Nanobody edits against a Eubacteriales peptidase S24/S26A/S26B/S26C domain-containing protein

The target was a peptidase S24/S26A/S26B/S26C domain-containing protein from Eubacteriales, possibly a single domain of it: MNNKEIQLEDVIQIIKEKLNSGGTVTFTPHGTSMYPMLRNGEDVVVLKKPEGRLKYLDVALYRRSNGDFVLHRVVGFDKDGKYIFCGDNQFHKERGITDENIIGVVTAFYRKGKHYTDNSLSYRFYKSAWEYIKAPMRMLYSVHRMNKSIKIIKKR

The starting nanobody, numbered sequentially along its chain, was: DVQLVESGGGLVQPGGSLRLSCAASGRTSDIYLMGWFRQAPGKAREFVVAILSNGKTYDAVSLEGRFTISRDNAKNTVYLQINSLRPEDTAVYYCASRTNIRARARITEGLFDYWGQGTLVTVSS

Co-folded model of the target and the binder:
């Protein structure tokens, strides 16, 4: 293991302690799953401890049952009230996430140095466009995967 | 904003020891990582040691454990203990800090937001 590499596991308790004390944490996520909202390794989110249930289109840091840490968007709720999450740059929905999995909720972010909150008009438009843009793309993705699976079967 | 002030540099003999201090002021509650770099004459600035606010430390493998970082949270101060000093340890030593947590990061010069002005350590025969 390279002694010069900091993993999220190394800092997770720092995050939890700060949030549990009523404070905030600034955090730069790794990966491209929240593009275009967040650029890999460059943009900053502000996390707070959730005040109750997360709402549709909230972005949250949560821990999967396998121990992975994920920063994704609430895109729905299942019949048991569990959260359904999806990254802004992804199509696969993740189900079965509960309040106990949630570490923090994004209340603000900095993209290219500019500050955004839920009151920012551009961000409100971005979130509103999610349903009208992402849903059709998600449908096309599902059809593409079904056609790919059919082609693989026919090639046997 | 964070201000960092190093102290404790000076002239020492080979085989000696020195303790450097870095006092942080300003928005110190947001600091999650502090560290030490050094720059020898004519060379690039290189990583020495770093410490997370929870006490976990990182060091450059090439320094063979001669450099130890510690912190005093009450004083917002980190220390660099340098043992078994060698002439090649002659450098300006810089304190640095970071406030924004990255999900994963390699410790490089570019990781740190705020820097001190440096303190000179000279090791002579």
């Amino acid at each position: 293991m390279n002694n010069k590499e900091i993993q999220l596991e190394d800092v997770i308790q720092i995050i939890k302690e700060k949030l549990n004390s009523g404070g905030t944490v600034t955090f730069t996520p790794h990966g491209t799953s929240m593009y275009p909202m967040l650029r890999n390794g460059e943009d900053v989110v502000v996390l707070k401890k959730p005040e109750g249930r997360l709402k549709y289109l909230d972005v949250a840091l949560y821990r999967r049952s396998n121990g992975d840490f994920v920063l994704h968007r609430v895109v729905g709720f299942d019949k048991d009230g569990k959260y359904i999450f999806c990254g802004d740059n992804q199509f696969h929905k993740e189900r079965g996430i509960t309040d106990e999995n949630i570490i923090g909720v994004v209340t603000a972010f900095y993209r290219k140095g500019k500050h955004y909150t839920d009151n920012s008009l551009s961000y409100r438009f971005y979130k509103s466009a999610w349903e009208y843009i992402k849903a059709p793309m998600r449908m096309l993705y599902s059809v593409h995967r079904m056609n790919k699976s059919i082609k693989i079967i026919k090639k046997r | 904003d964070v201000q960092l002030v190093e102290s404790g540099g000076g002239l020492v003999q080979p085989g000696g020891s020195l303790r450097l201090s870095c006092a942080a002021s300003g928005r110190t509650s947001d600091i999650y990582l502090m560290g030490w770099f050094r720059q020898a004459p004519g060379k690039a600035r290189e990583f020495v040691v770093a410490i997370l606010s929870n006490g976990k430390t990182y060091d450059a493998v090439s320094l063979e454990g001669r450099f130890t970082i510690s912190r005093d949270n009450a004083k917002n101060t980190v220390y660099l203990q340098i043992n078994s000093l060698r002439p090649e340890d002659t450098a300006v030593y810089y304190c640095a800090s970071r406030t924004n947590i990255r999900a994963r990061a390699r410790i490089t010069e570019g990781l740190f937001d705020y820097w001190g002005q440096g303190t000179l350590v000279t090791v002579s025969s």

Structures and outcomes alike were computed, with every effect drawn from comparing predicted complexes rather than from measurement.

The R102K/R104N mutant, in CDR3, ranked level with the starting design. Arg102 had rested on target Thr28 and hydrogen-bonded to the target's Gly41 backbone, whereas lysine only grazed Thr28. Asn104 gave up arginine's hydrogen bond and packing with target His30 but made a backbone hydrogen bond to target Ile6. The gain may have offset the losses, and the start remained the working design.

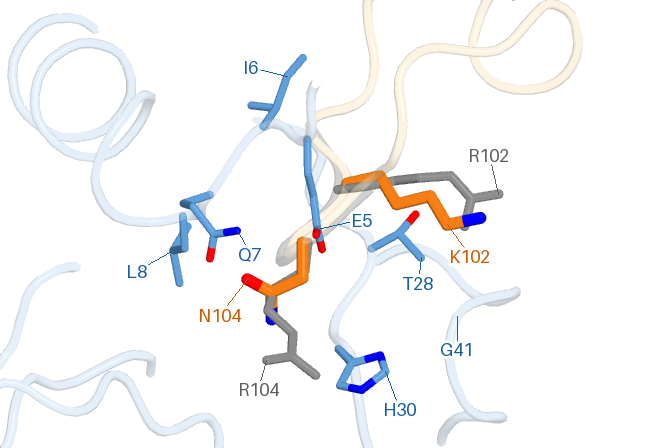
R102K and R104N near target Ile6, Thr28, His30 and Gly41, with old side chains gray, new ones orange and target residues blue. Here and below, any dashes link polar atoms that lie close in one sampled model; the text goes by what most predictions agree on, which may be fewer bonds.

I101F/G110S, also in CDR3, ranked higher and became the working design. Ile101 had sat between the target's helix (Val11, Ile15) and strand (Val25, Phe27), with backbone hydrogen bonds to target Thr26 and Thr28. Phenylalanine kept all of this and also reached target Ile14. Position 110 made no consistent contact as either residue. The larger ring probably filled the hydrophobic site better, although the edits were not tested separately.

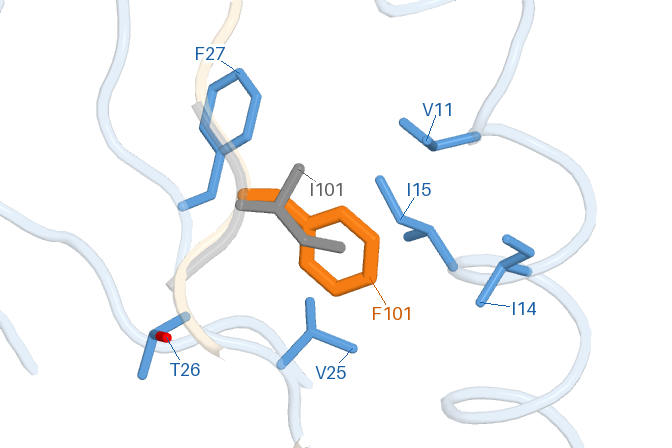
I101F among target Val11, Ile14, Ile15, Val25 and Phe27.

The CDR3 pair A105G/D113E was predicted to stabilize the complex and was carried forward. Gly105 made the same backbone hydrogen bond to target Ile6 as alanine had, and neither residue at 113 engaged the target steadily. These contacts did not explain the gain.

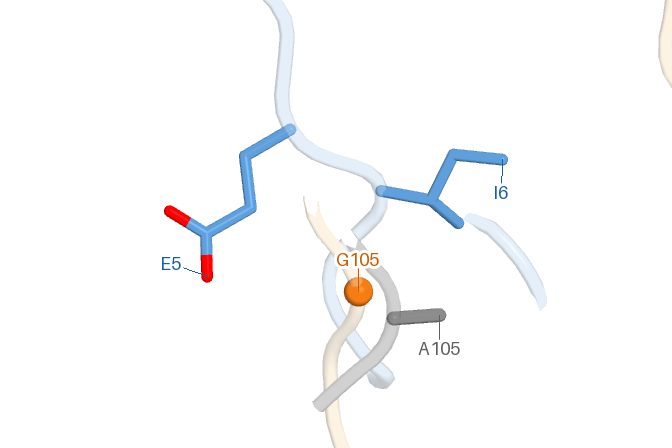
A105G beside target Glu5 and Ile6.

In CDR2, L52R/N54I ranked far below the working design and had no reliable predicted binding mode. Leu52 had lain against Asp10 and Val11 of the target's helix, and Asn54 against its Ile14. Arginine might seem a partner for Asp10, but the binder's Lys56 already filled that role, and a long charged side chain may have fitted poorly beside Val11. Branched Ile54 could also have disturbed the loop.

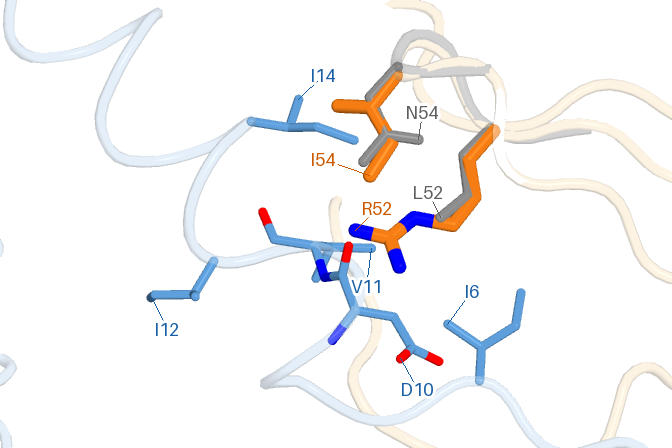
L52R and N54I overlaid on the earlier design's pose, near target Asp10, Val11 and Ile14.

S29T/A103D also ranked much lower, and the mutant could not be placed on the target with confidence. Ser29 in CDR1 had made a backbone hydrogen bond to target Lys18. Ala103 in CDR3 had nestled against target Phe27 and His30, its backbone bonded to target Leu8. Burying a carboxylate there seemed the likelier problem, though Thr29 was not ruled out.

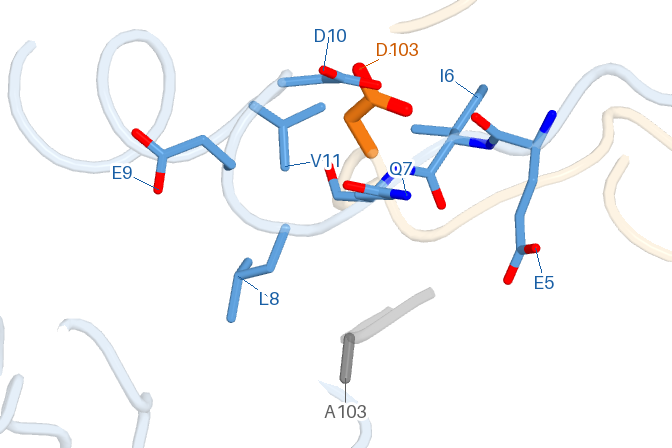
A103D overlaid on the earlier design's pose, near target Leu8, Glu9, Asp10 and Val11.

G105A/L111N, in CDR3, left the ranking essentially unchanged and was not kept. Restored Ala105 retained the backbone bond to target Ile6, while Asn111 lost leucine's faint contact with that residue. Elsewhere, the binder's Asn54 gained a hydrogen bond to the target's Asp10 backbone, and its Ala103 lost the bond to target Leu8. Either small residue appeared acceptable at 105, which cautioned against crediting glycine for the earlier gain.

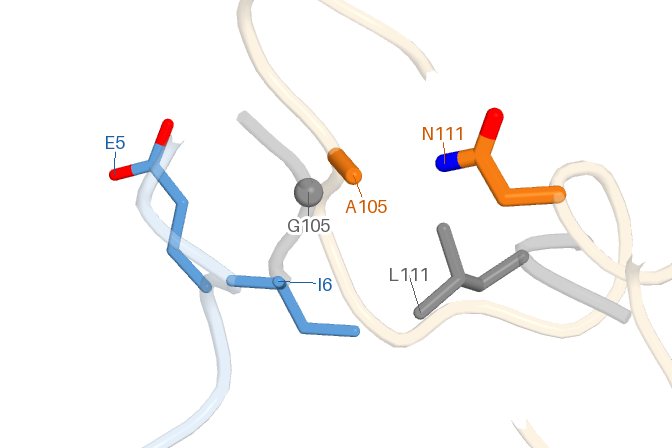
G105A and L111N with target Glu5 and Ile6.

L33P/G105T was predicted to destabilize the complex severely, leaving no trustworthy pose. Both positions had met target Ile6, Leu33 in CDR1 through its side chain and Gly105 through its backbone. Proline removes a backbone hydrogen-bond donor and may have distorted the end of CDR1, while branched threonine may have constrained CDR3.

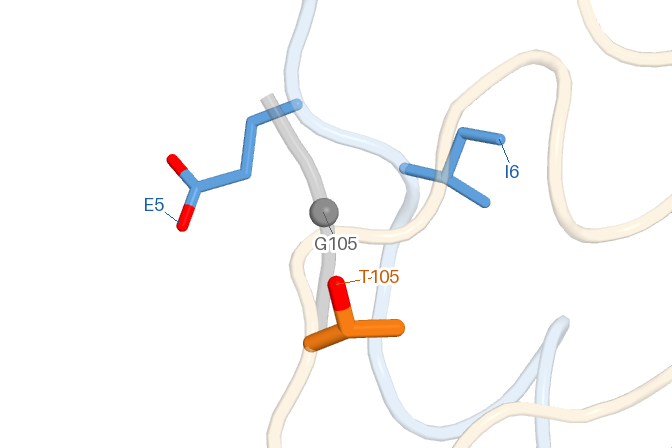
G105T next to target Glu5 and Ile6.

The CDR1 mutant D30Q/Y32D ranked far lower, again without a dependable pose. Asp30 had formed a salt bridge with target Lys18, and Tyr32 had covered target Val11. Neutral glutamine cannot form that ion pair, and aspartate offers a charge where a ring had met a hydrophobic surface. Either change could have weakened the modelled hold on the helix.

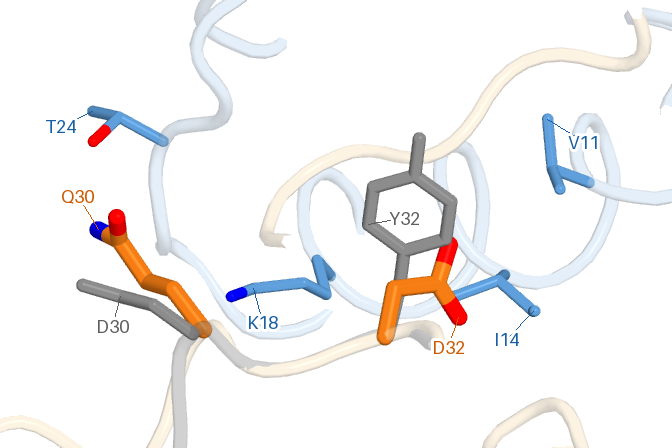
D30Q and Y32D overlaid on the earlier design's pose, near target Val11, Ile14 and Lys18.

With L33M/R106K the ranking fell steeply. Met33 still packed against target Ile6, as leucine had. In CDR3, Arg106 had brushed target Asn3, Lys4 and Glu5, and lysine brushed only the latter two. The binder's Leu52 gained contact with target Ile14. Such small shifts did not account for so large a drop.

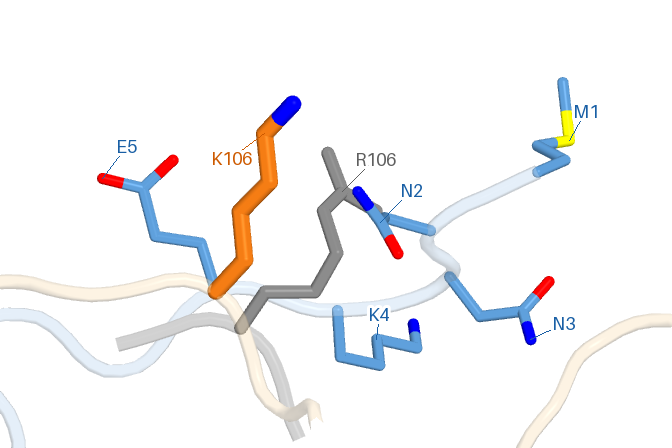
R106K beside target Asn3, Lys4 and Glu5.

R98V/I107L, in CDR3, ranked higher and became the working design. Position 98 had no steady target contact before or after. Leu107 kept isoleucine's backbone hydrogen bond to target Lys4 and its packing against target Lys4 and Ile6, while the binder's Ala103 lost its bond to target Leu8. No added contact explained the improvement. Leucine may have fitted the target's N-terminal segment better, or valine may have favored the loop's bound shape.

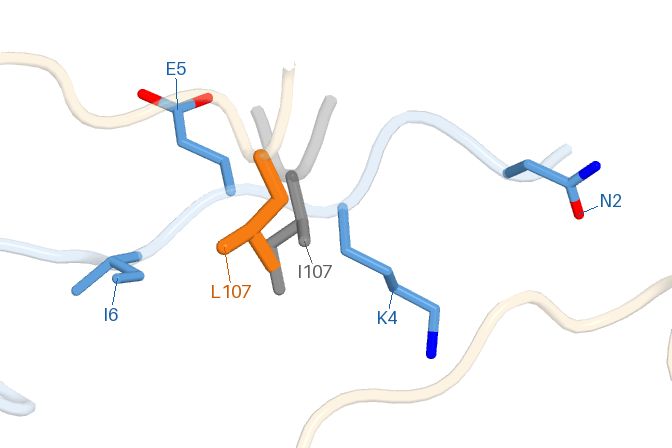
I107L alongside target Lys4, Glu5 and Ile6.

S53F/G105T was predicted to destabilize the complex. In CDR2, Phe53 pressed against target Ile14, which serine had only grazed. Thr105 kept the backbone bond to target Ile6 and added packing there, so threonine alone probably had not caused the earlier loss of pose. The binder's Leu52 moved from target Val11 to Ile6 and Ile14, and its Phe101 reached target Lys18. However, the binder's Asp30 lost its salt bridge and its Tyr32 left target Val11, suggesting that the added bulk displaced more useful contacts.

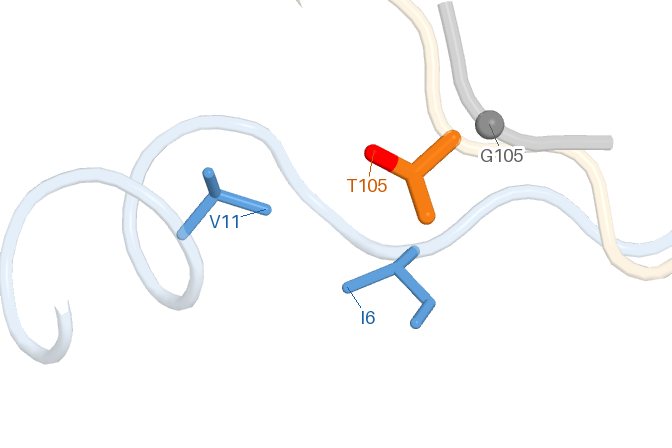
G105T with target Ile6 and Val11.

D30E/R106Y ranked much lower than the working design. Tyr106 lay against target Glu5 as arginine had, but without the complementary charge. Glu30 kept its charge yet lost the salt bridge to target Lys18. The rest of CDR1 let go too: Ser29 from target Lys18, Tyr32 from Val11 and Leu33 from Ile6. The binder's Asn54 gained a bond to the target's Asp10 backbone. Side-chain length may have mattered at 30, though Tyr106 could have contributed.

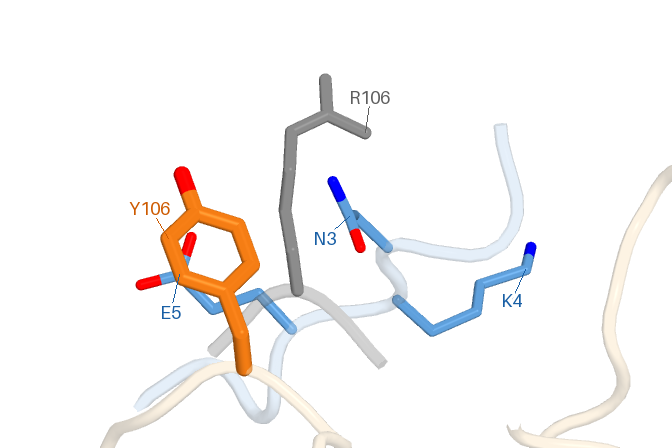
R106Y near target Asn3, Lys4 and Glu5.

For L33Y/R102P the predicted destabilization was large, and no convincing pose emerged. Tyrosine may have been too bulky where Leu33 had met target Ile6. Proline removed Arg102's means of bonding to target Gly41 and changed its surface against target Thr28. Because lysine had been tolerated without that bond, strain in the CDR3 backbone seemed a better explanation for any harm from proline.

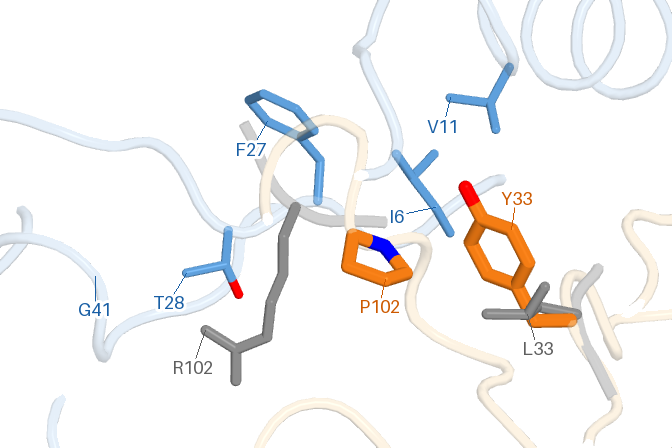
L33Y and R102P overlaid on the earlier design's pose, near target Ile6, Val11, Thr28 and Gly41.

T99Q/N100T, in CDR3, ranked far lower. Position 99 only skimmed target Thr26 either way. Asn100 had hydrogen-bonded to target Thr26, Thr28 and the Phe27 backbone. Threonine packed against Thr26 and Phe27 but kept only the bond to Thr26. A lone hydroxyl probably could not replace an amide that donates and accepts at separate points along the strand.

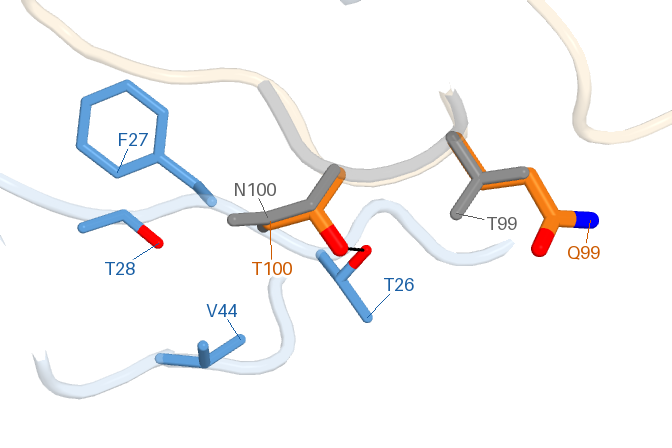
T99Q and N100T beside target Thr26, Phe27 and Thr28.

Y32F/L107Y was predicted to destabilize the complex strongly. Phe32 left target Val11, where tyrosine had sat, and only brushed target Ile14. Tyr107 still met target Ile6 but lost leucine's backbone bond and packing with target Lys4. New contacts from the binder's Leu52 to target Ile14 and its framework Val61 to target Met1 did not compensate. The ring at 107 may have been too large to let the backbones pair.

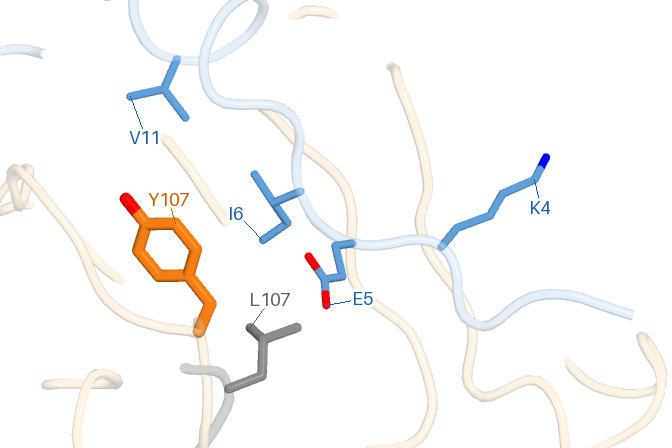
L107Y near target Lys4, Glu5, Ile6 and Val11.

The best design carried R98V/I101F/A105G/I107L/G110S/D113E, all in CDR3. It ranked far higher than the start, with a confidently predicted interface, and its sequence was: DVQLVESGGGLVQPGGSLRLSCAASGRTSDIYLMGWFRQAPGKAREFVVAILSNGKTYDAVSLEGRFTISRDNAKNTVYLQINSLRPEDTAVYYCASVTNFRARGRLTESLFEYWGQGTLVTVSS

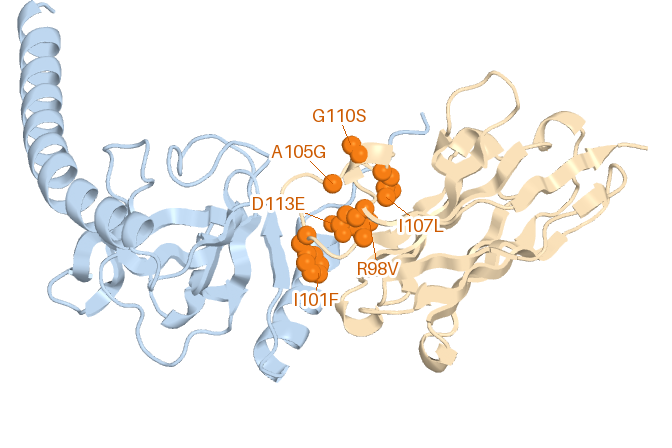
The final complex, with the target pale blue, the binder pale orange and side chains that differ from the start as orange spheres.

The predictions favored a CDR3 that paired with the target's backbone at Thr26, Thr28, Ile6 and Lys4. Within that loop they favored an asparagine amide at 100, a phenylalanine ring at 101 between the target's helix and strand, small residues at 103 and 105, and an aliphatic side chain at 107. Arg106 by target Glu5 was best left alone, while Arg102 and Arg104 appeared more replaceable.

On the helix, the favored arrangement paired the binder's Asp30 with target Lys18, its Lys56 and Tyr58 with target Asp10, and its Tyr32 and Leu52 with target Val11, while its Leu33 covered target Ile6. Since every edit came in a pair, these single-position preferences remained inferences. The predictions argued against charges on hydrophobic contacts, prolines at 33 or 102, and aromatic bulk at 33, 53 or 107. Even conservative CDR1 swaps appeared only in lower-ranking mutants, and extra packing did not pay when it came with the loss of the Lys18 salt bridge or the Lys4 backbone bond.